The target is an SgcJ/EcaC family oxidoreductase from Bradyrhizobium. The binding site spans several of its beta strands and a neighbouring helix, and the binder is an antibody Fv.

Target sequence: MSVSIAQAGPKEDAARLVERWSKAFADADLDGIVSLYAPEATMIGTFGKVVMTKPEQIRKYFEATILNSRPNTVALQSAETLLIDERTVVLAGFDTISGVMKDGQPYSSVGRVTFVIAKQGSDWKIVHLHRSPLPKT

Starting design: VH: QVQLVQSGAEVKKPGSSVKVSCKASGYTLNSPSTNWVRQAPGQGLEWMGRVNLQNGQTDYAEKFKKRVTITADKSTSTAYMELSSLRSEDTAVYYCARLNDEIFGFAYWGQGTLVTVSS VL: EIVLTQSPDFQSVTPKEKVTITCSANSAVQFVYWYQQKPDQSPKLWVHGTTNLASGVPSRFSGSGSGTDFTLTINSLEAEDAATYYCHHKGILTSTFGGGTKVEIK

In silico complex, binder last:
């Protein structure tokens, strides 16, 4: 069915949002990545020392991080969902971020990520993101 | 460290159902989902679906969605795969598999359960 | 939905020669996984994250590729490498396997 992949339930819609987030990250599409967040969204980034509570804080975080390594990729390597209700999905898992530093050295890191994704009107938006590195052994 | 032990081989008639179990033991806390993969004789691997043993959420391959039901018993760390309306082409080895949280491939596989569907 | 097409379906290769197995996706993916399976055995994780050899996998194996095209290579075939190899894509909720490539010793 040529259109059936888009018609599943809330968890499939949330997963598609994360795929769009990953593509915007990889494309260094700053406007695109920020647009996926709800206006009231909160975020704790891998390198952040604060809970970001404003869209401009989230934008500034990605602006700073995306400029320091190119090309970038991010992919969830594993994910689990919890359907809170028909409009709210928690998606938690492990992702791999890869790229090339400005000095040409490749890097790759695995992190723990949690998305809280909610339907606001007709659109699904990220209302919270938390990413942390794997704990050291 | 993780062991997946499946139920034994079964012989079934067309039109019936089969339910295969997969019990996880050992270190399994970081990835709660059990996946089901089948392999018909001489054929490739087909992912059928998965279940989260903690919350019971399922995801199915479109091909199997109408005939497969995957369930979990959290208290025994056991997943079940039930395939209904069996046909001869459902004859296959059915595997359960789980990922390793550090490298994210299917690192842990059950021994396989042969299901033979014949008249 | 991602579809993985492996090529060739089958290879018969002289010992010590190079084996190349390809896995093509119908749209771009970021990583693939490879599995080795011998007759009457469960599959074994062989390569993860496209390029990383699983524990115990000999260094004559390598994985490469990006976008839609991925390769598993055995640079000098040994007898114990005769097996079927599968590529695998893990989506966020679902998974898919390639059709497999059987490698035999000539």
């Amino acid at each position: 069915m040529s259109v059936s992949i888009a018609q599943a339930g809330p968890k499939e819609d949330a997963a598609r949002l994360v795929e769009r987030w990953s593509k915007a990250f990889a494309d260094a599409d700053l406007d695109g990545i920020v647009s996926l967040y709800a206006p009231e969204a909160t975020m704790i980034g891998t390198f952040g020392k604060v809970v970001m509570t404003k869209p401009e804080q989230i934008r500034k975080y990605f602006e700073a991080t995306i400029l320091n390594s190119r090309p970038n990729t991010v992919a969830l390597q594993s994910a689990e969902t919890l359907l809170i209700d028909e409009r709210t999905v928690v998606l938690a898992g492990f992702d791999t971020i890869s790229g090339v530093m400005k000095d040409g050295q490749p890097y790759s890191s695995v992190g723990r990520v949690t998305f809280v994704i909610a339907k606001q009107g007709s659109d699904w938006k990220i209302v919270h993101l938390h990413r942390s590195p794997l704990p050291k052994t | 460290q993780v062991q997946l032990v499946q139920s034994g081989a079964e012989v079934k008639k067309p039109g019936s159902s089969v339910k295969v179990s997969c019990k996880a033991s050992g270190y399994t806390l970081n990835s709660p989902s059990t996946n089901w993969v089948r392999q018909a004789p001489g054929q490739g691997l087909e992912w059928m679906g998965r279940v989260n043993l903690q919350n019971g959420q399922t995801d199915y391959a479109e091909k199997f969605k109408k005939r497969v039901t995957i369930t979990a018993d959290k208290s025994t760390s056991t997943a079940y795969m039930e395939l209904s309306s069996l046909r001869s082409e459902d004859t296959a080895v059915y595997y359960c598999a789980r990922l390793n949280d550090e490298i994210f491939g299917f690192a842990y596989w059950g021994q396989g359960t042969l299901v033979t569907v014949s008249s | 939905e991602i579809v993985l097409t492996q090529s060739p379906d089958f290879q018969s290769v002289t010992p010590k020669e190079k084996v190349t197995i390809t896995c093509s996706a119908n749209s771009a993916v970021q990583f693939v996984y490879w599995y080795q399976q011998k007759p009457d055995q469960s599959p074994k994780l062989w390569v993860h994250g496209t390029t990383n050899l699983a524990s115990g996998v000999p260094s004559r194996f390598s994985g490469s590729g990006s976008g839609t095209d991925f390769t598993l290579t055995i640079n000098s075939l040994e007898a114990e490498d005769a097996a079927t190899y599968y590529c695998h894509h893990k989506g966020i909720l679902t998974s898919t396997f390639g059709g497999g490539t059987k490698v035999e010793i000539k």

All structures and binding effects described here, however plausible, are computed predictions and have not been measured. Binder residues carry the prefix VH or VL and are numbered sequentially along each chain, while residues without a prefix belong to the target. Each candidate is built on and compared with the template, the best design so far.

## Candidate 1

VH Arg50Gly/VL Phe31Val removes an arginine that forms a salt bridge with Glu80 and hydrogen-bonds to the Ala79 backbone, and a ring resting on Ala75, Gln77 and Thr96. The variant is predicted to bind the target worse. Glycine makes no lasting contact and valine reaches only Ala75, so both are probably too short to cover the strands.

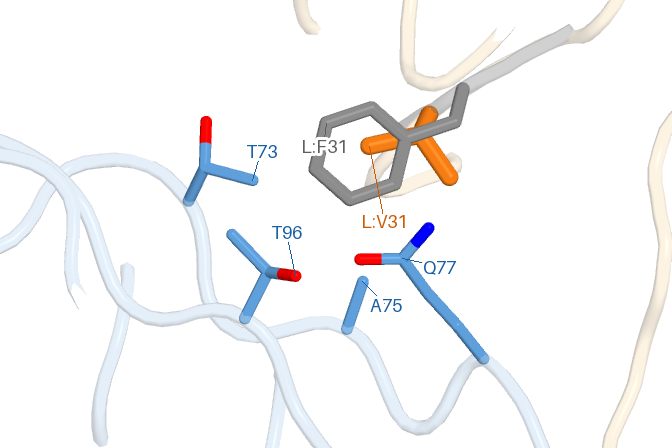
VL Phe31Val beside Ala75, Gln77 and Thr96, with the old side chain gray, the new one orange and target residues blue. Dashes in these pictures mark polar contacts in a single prediction; the text follows the consensus of the predictions, so the two can differ.

## Candidate 2

In VH Asn30Val/VL Tyr33Leu, the original asparagine grazes Phe94 and the tyrosine hydrogen-bonds to Gln77. With these replacements in the binder, predicted affinity falls. Neither new residue keeps hold of the target. Leucine has no hydroxyl to offer Gln77, which may be the greater loss.

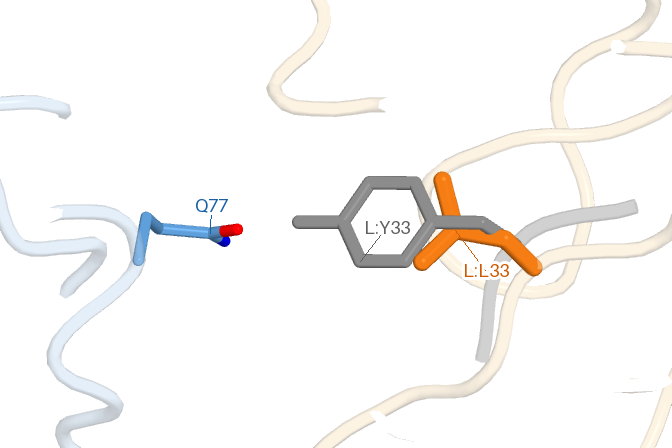
VL Tyr33Leu beside Gln77.

## Candidate 3

VH Ser31Asp/VH Ser33Lys/VH Phe104Leu changes two serines, the first brushing Glu80 and the second hydrogen-bonded to it, and a ring lying against Gln77, Ser78, Phe94 and Val110. The variant should bind far less tightly than the template. It has no reliable modelled placement, so its contacts are unknown. Crowding around Glu80 and loss of the ring are both plausible causes.

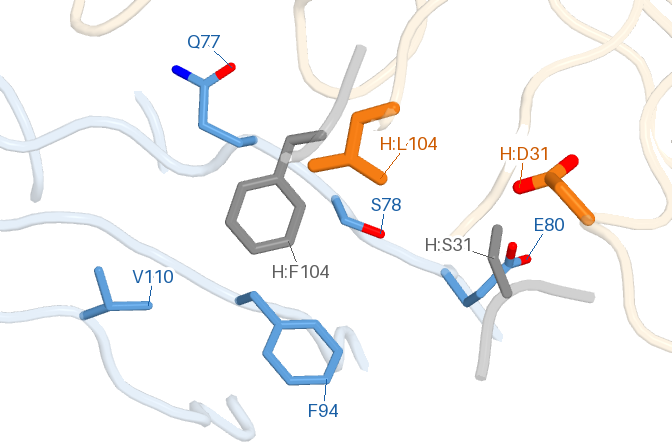
VH Phe104Leu and VH Ser31Asp with Gln77, Ser78, Glu80, Phe94 and Val110.

## Candidate 4

VH Asn30Met/VH Ser33Lys/VL Phe31His alters, respectively, a glancing contact with Phe94, a hydrogen bond to Glu80, and packing against Ala75, Gln77 and Thr96. The variant is predicted to bind much worse. No trustworthy complex emerges. Although lysine complements Glu80 in charge, it may be too long for the space serine occupies.

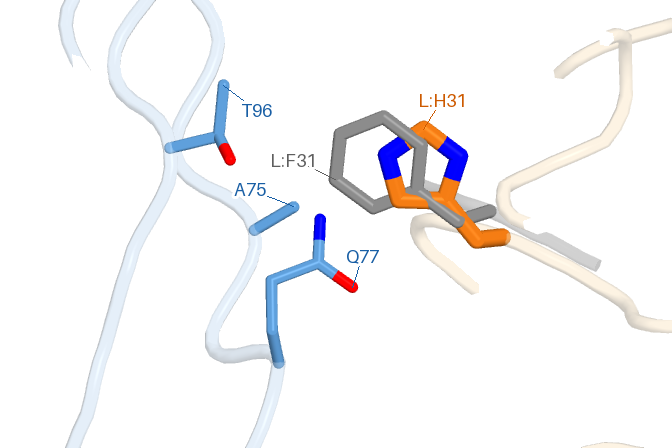
VL Phe31His beside Ala75, Gln77 and Thr96.

## Candidate 5

VH Asn30Gln/VH Leu99Asp/VL Leu93Tyr replaces the asparagine near Phe94, a leucine against Ser78, and a leucine against Lys11, Glu12 and Ala15. When these go into the binder, computed affinity drops sharply. The binding geometry is too uncertain to read. Aspartate may bring charge into a sheltered spot, or tyrosine may crowd the helix.

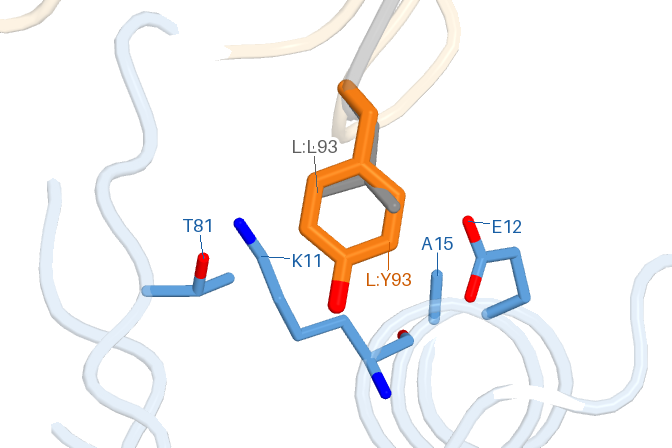
VL Leu93Tyr with Lys11, Glu12, Ala15 and Thr81.

## Candidate 6

VL Lys90Gly/VL Ile92Trp exchanges a lysine hydrogen-bonded to the Gln77 backbone and an isoleucine nestled among Ala15, Val18, Glu19 and Leu76. The variant should bind much less tightly than the template.

Glycine only skims Leu76. Tryptophan keeps Val18 and Leu76 and reaches Ala79, Leu91 and Phe115, but leaves Ala15 and Glu19. Contacts also shift elsewhere, and VH Arg50 loses its salt bridge. The new packing apparently cannot make up for the missing backbone bond or the rearrangement around a bulky ring.

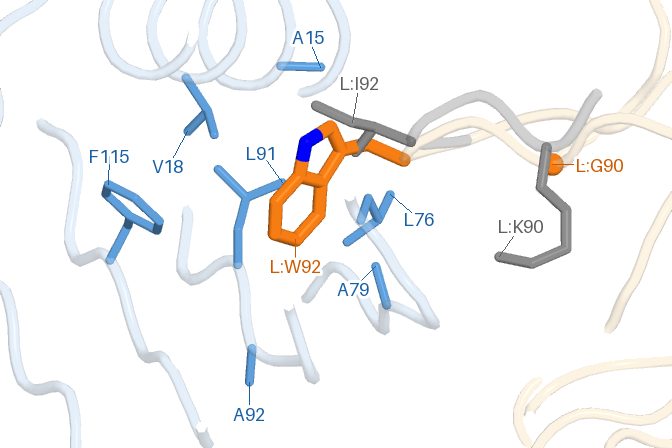
VL Ile92Trp and VL Lys90Gly with Ala15, Val18, Leu76, Ala79, Leu91 and Phe115.

## Candidate 7

VH Asn55His/VL Gln30Lys changes an asparagine that hydrogen-bonds to the Thr81 backbone and touches Leu82, and a glutamine against Ala75. The variant is predicted to bind the target better and becomes the template.

Both new residues preserve those contacts. VH Gln57 now lies against Lys11 and hydrogen-bonds to it and to the Leu83 backbone, while the VH Arg50 salt bridge and VH Leu99 packing against Ser78 are lost. The benefit may come indirectly through VH Gln57, and neither replacement can be credited alone.

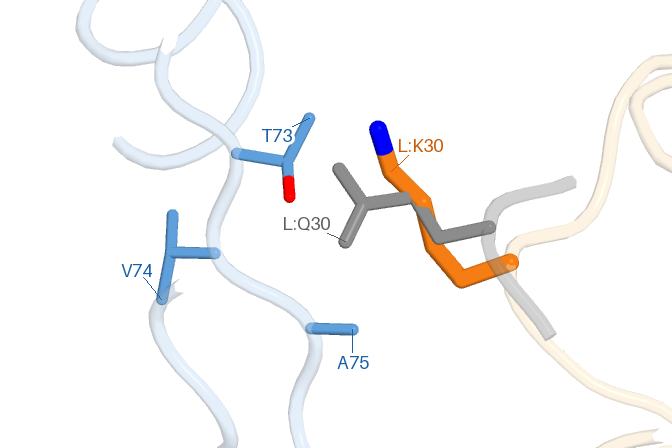
VL Gln30Lys beside Thr73, Val74 and Ala75.

## Candidate 8

VH Gln57Arg/VH Phe104His/VL Ile92Val replaces the glutamine bonded to Lys11 and Leu83, the ring on Gln77, Phe94 and Val110, and the isoleucine between the helix and Leu76. With these in place, predicted affinity falls steeply. The Fv cannot be positioned with confidence. Arginine could repel Lys11, and the other two replacements reduce hydrophobic surface.

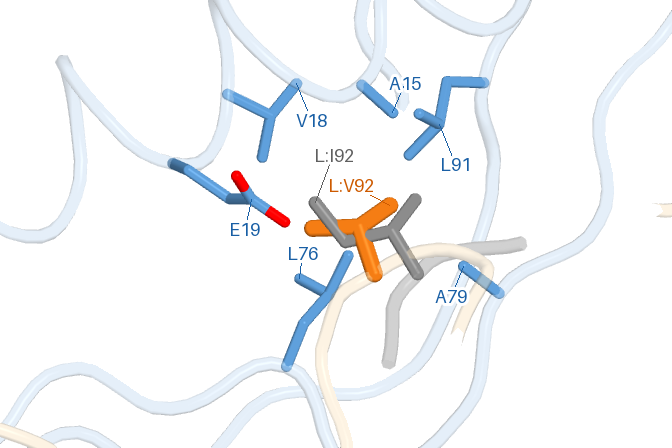
VL Ile92Val with Ala15, Val18, Glu19 and Leu76.

## Candidate 9

VH Pro32Lys/VH Gln57Phe/VH Thr58Asp changes a proline against Glu80, the glutamine spanning Lys11, Leu82 and Leu83, and a threonine whose backbone hydrogen-bonds to Lys11. The variant should bind far less tightly than the template.

Lysine hardly meets Glu80 and phenylalanine touches only Leu82, though aspartate retains the backbone bond. VH His55 also loses its bond to Thr81. A phenyl ring cannot reproduce glutamine's hydrogen bonds, so a weakened polar network probably contributes.

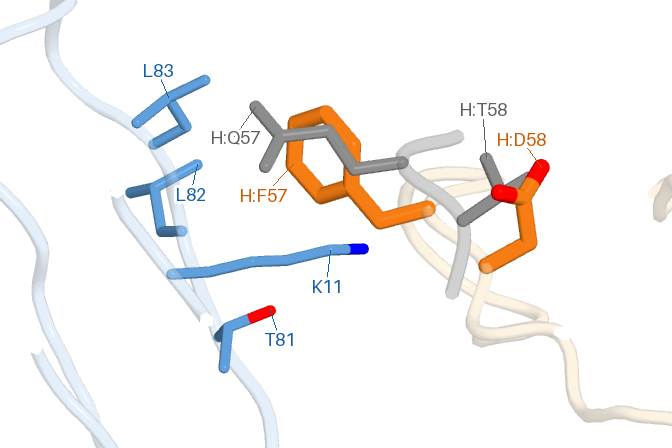
VH Gln57Phe and VH Thr58Asp with Lys11, Thr81, Leu82 and Leu83.

## Candidate 10

VH Asp59Asn/VH Leu99Gly replaces the salt-bridge partner of Lys11 and a leucine that now only brushes Ser78. The variant is predicted to bind worse. Asparagine grazes Lys11 and Thr81, and glycine has no stable contact. VH Gln57 lets go of Lys11, and VL Lys90 loses its bond to Gln77. The negative charge may help hold Lys11 where VH Gln57 can reach it.

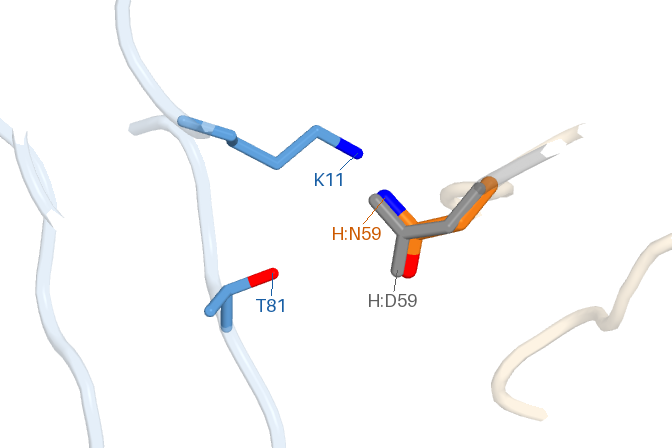
VH Asp59Asn beside Lys11 and Thr81.

## Candidate 11

VH Ser33Met/VH His55Met replaces the serine bonded to Glu80 and the histidine that engages the Thr81 backbone and Leu82. When both methionines go in, computed affinity falls a long way. The model gives no dependable arrangement to inspect, but methionine is a poor hydrogen-bond partner and probably sacrifices both bonds.

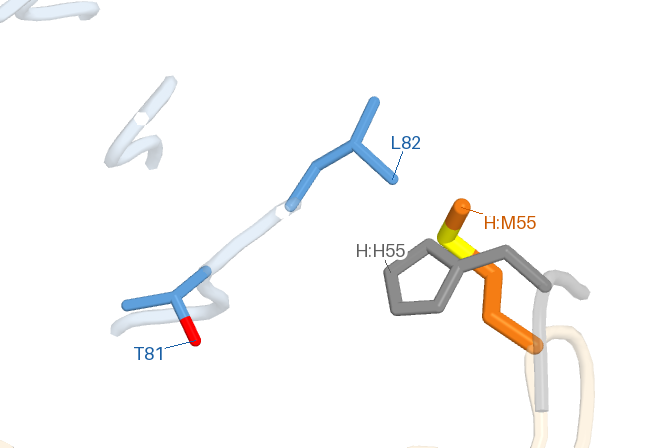
VH His55Met beside Thr81 and Leu82.

## Candidate 12

VH Phe104Pro/VL Tyr33Arg changes the ring covering Gln77, Phe94 and Val110 and the tyrosine hydrogen-bonded to Gln77. The variant should bind less tightly than the template. Both new residues make only marginal contact with Gln77, and VL Lys90 loses its bond to that residue's backbone. This suggests that the two aromatic side chains help seat this stretch of strand.

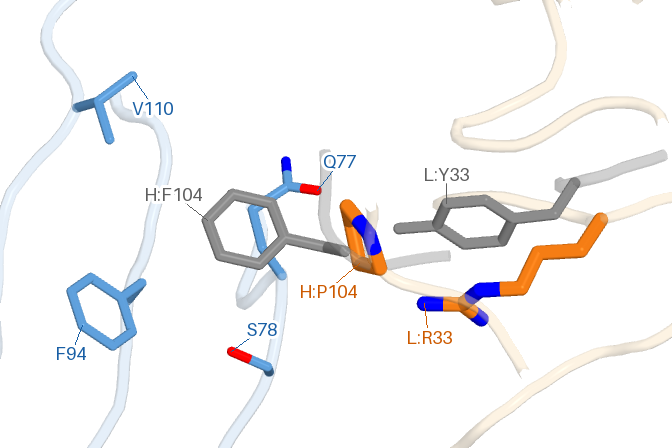
VH Phe104Pro and VL Tyr33Arg with Gln77, Ser78, Phe94 and Val110.

## Candidate 13

VH Asp101Met/VH Phe106Trp/VL Ser95Ala alters three residues with no consistent target contact. The variant is predicted to bind better, and all three replacements join the template.

Methionine settles against Phe94, and VL Ile92 gains contact with Leu91. Tryptophan and alanine still do not engage the target. A flexible nonpolar side chain plausibly suits Phe94 better than a carboxylate does, although the other two replacements could help by shaping the loops.

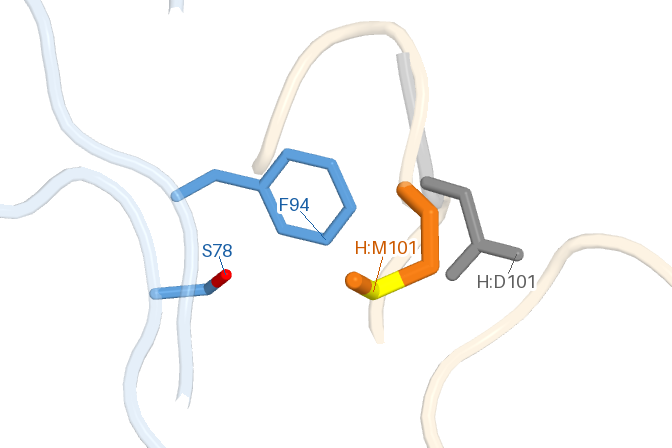
VH Asp101Met beside Ser78 and Phe94.

## Candidate 14

In VH Asn30Thr/VH Gln54Asn/VH Thr58Ala, the first two original residues have no persistent contact in the current template, and the third just grazes Lys11. With these replacements in the binder, predicted affinity rises, and they are carried forward.

Contacts at these positions are unchanged and do not explain the gain. Elsewhere, VH Phe104 regains Ser78 and VL Lys30 forms a hydrogen bond to Thr73, perhaps reflecting a small shift in how the Fv sits.

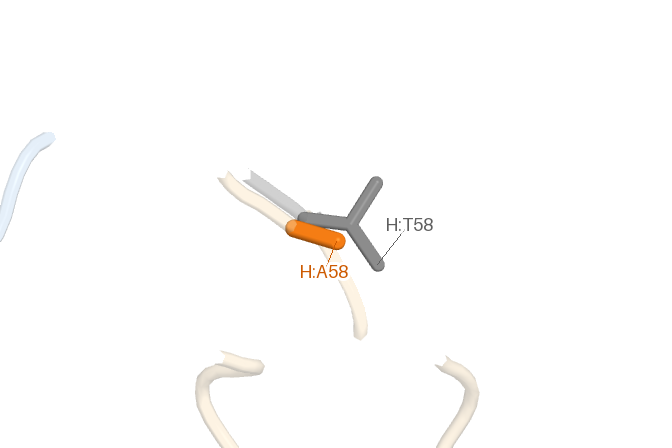
VH Thr58Ala, with no target residue near enough to be drawn.

## Candidate 15

VL Lys30Arg/VL Lys90Ala/VL Leu93Glu replaces the lysine at Thr73 and Ala75, the lysine bonded to the Gln77 backbone, and the leucine against Lys11, Glu12, Ala15 and Thr81. The variant should bind far less tightly than the template. Its position on the target is unresolved. Alanine cannot supply the side-chain hydrogen bond, and glutamate may be repelled by Glu12.

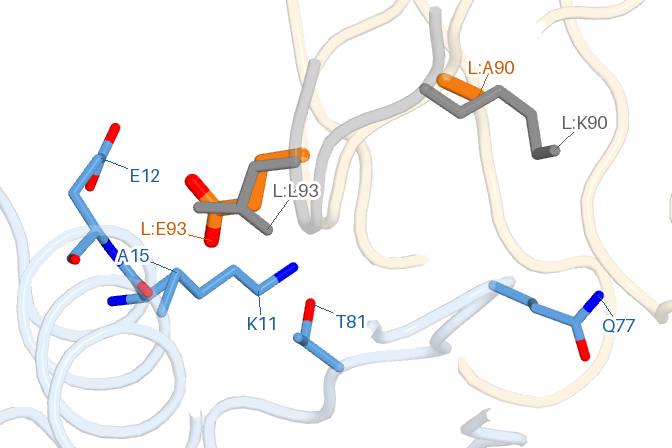
VL Leu93Glu and VL Lys90Ala with Lys11, Glu12, Ala15, Gln77 and Thr81.

## Candidate 16

VH Ser33Glu/VL Phe31Leu changes the serine bonded to Glu80 and the ring over Ala75, Gln77 and Thr96. The variant is predicted to bind worse. Glutamate puts a negative charge next to Glu80, and leucine retains only Ala75. VH Ser31 picks up a bond to Glu80, but the bonds from VH Arg50 to Ala79 and VL Lys30 to Thr73 disappear. Repulsion and reduced packing probably both contribute.

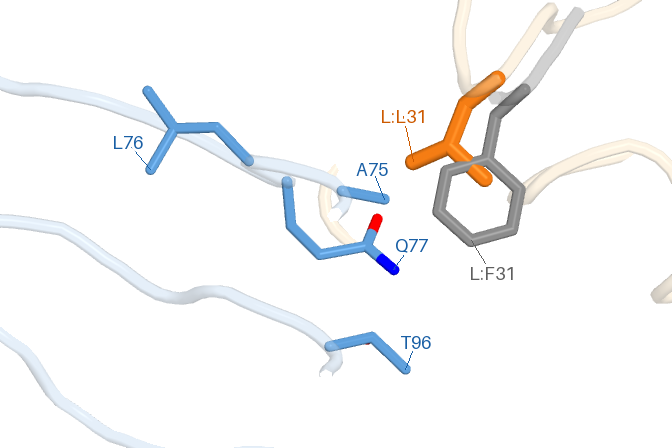
VL Phe31Leu with Ala75, Leu76, Gln77 and Thr96.

## Candidate 17

VH Asn52Lys/VH Phe104Val replaces another hydrogen-bond partner of Glu80 and the ring against Gln77, Ser78, Phe94 and Val110. When these go into the binder, predicted affinity drops greatly. No convincing binding mode is found. Lysine may again be too long beside Glu80, and valine too small to fill the ring's place.

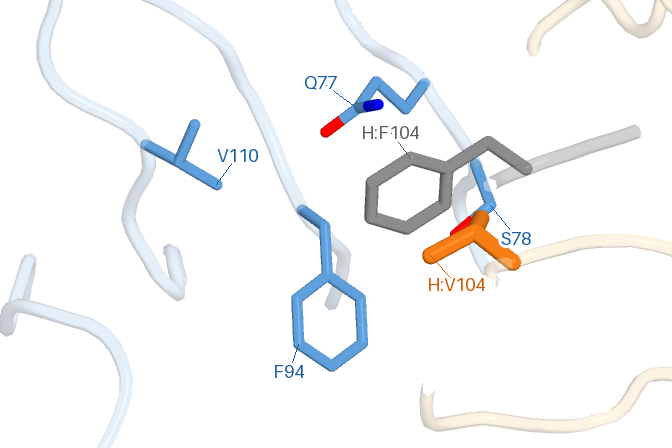
VH Phe104Val with Gln77, Ser78, Phe94 and Val110.

## What the predictions favor

The best design is candidate 14, which is predicted to bind far better than the starting Fv and has a confidently modelled interface. It carries Asn30Thr/Gln54Asn/Asn55His/Thr58Ala/Asp101Met/Phe106Trp in VH and Gln30Lys/Ser95Ala in VL.

Final design: VH: QVQLVQSGAEVKKPGSSVKVSCKASGYTLTSPSTNWVRQAPGQGLEWMGRVNLNHGQADYAEKFKKRVTITADKSTSTAYMELSSLRSEDTAVYYCARLNMEIFGWAYWGQGTLVTVSS VL: EIVLTQSPDFQSVTPKEKVTITCSANSAVKFVYWYQQKPDQSPKLWVHGTTNLASGVPSRFSGSGSGTDFTLTINSLEAEDAATYYCHHKGILTATFGGGTKVEIK

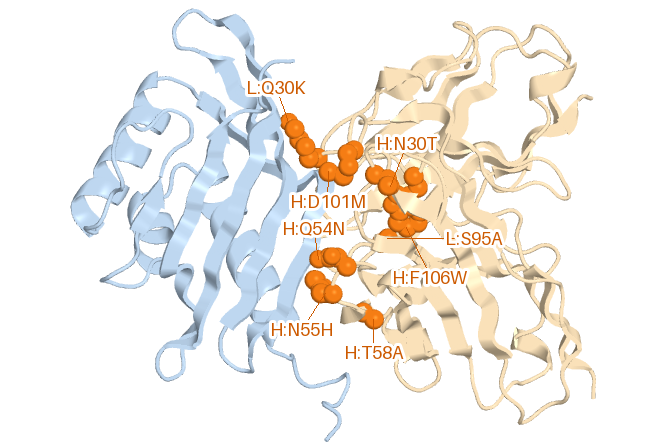
The final complex, with the target pale blue, the binder pale orange and side chains that differ from the start as orange spheres.

Every candidate combines replacements, so preferences at single positions are inferences. Over the strands, the predictions favor phenyl rings at VH Phe104 and VL Phe31, with nonpolar VH Met101 beside Phe94. Against the helix, they favor the medium-sized aliphatic side chains of VL Ile92 and VL Leu93.

The polar parts of the site appear to need partners of the right length. Compact, neutral VH Ser33 and VH Asn52 serve Glu80, acidic VH Asp59 and the amide of VH Gln57 hold Lys11, and VL Tyr33 bonds to Gln77. VL Lys90, VH Arg50, VH His55 and VH Gln57 hydrogen-bond along the target backbone from Gln77 to Leu83.

The predictions disfavor long or charged replacements for the small residues around Glu80, smaller substitutes for the contacting rings, loss of the charge facing Lys11, and bulky or acidic residues against the helix. They favor keeping the central packing and hydrogen bonds intact while varying the residues around their edge.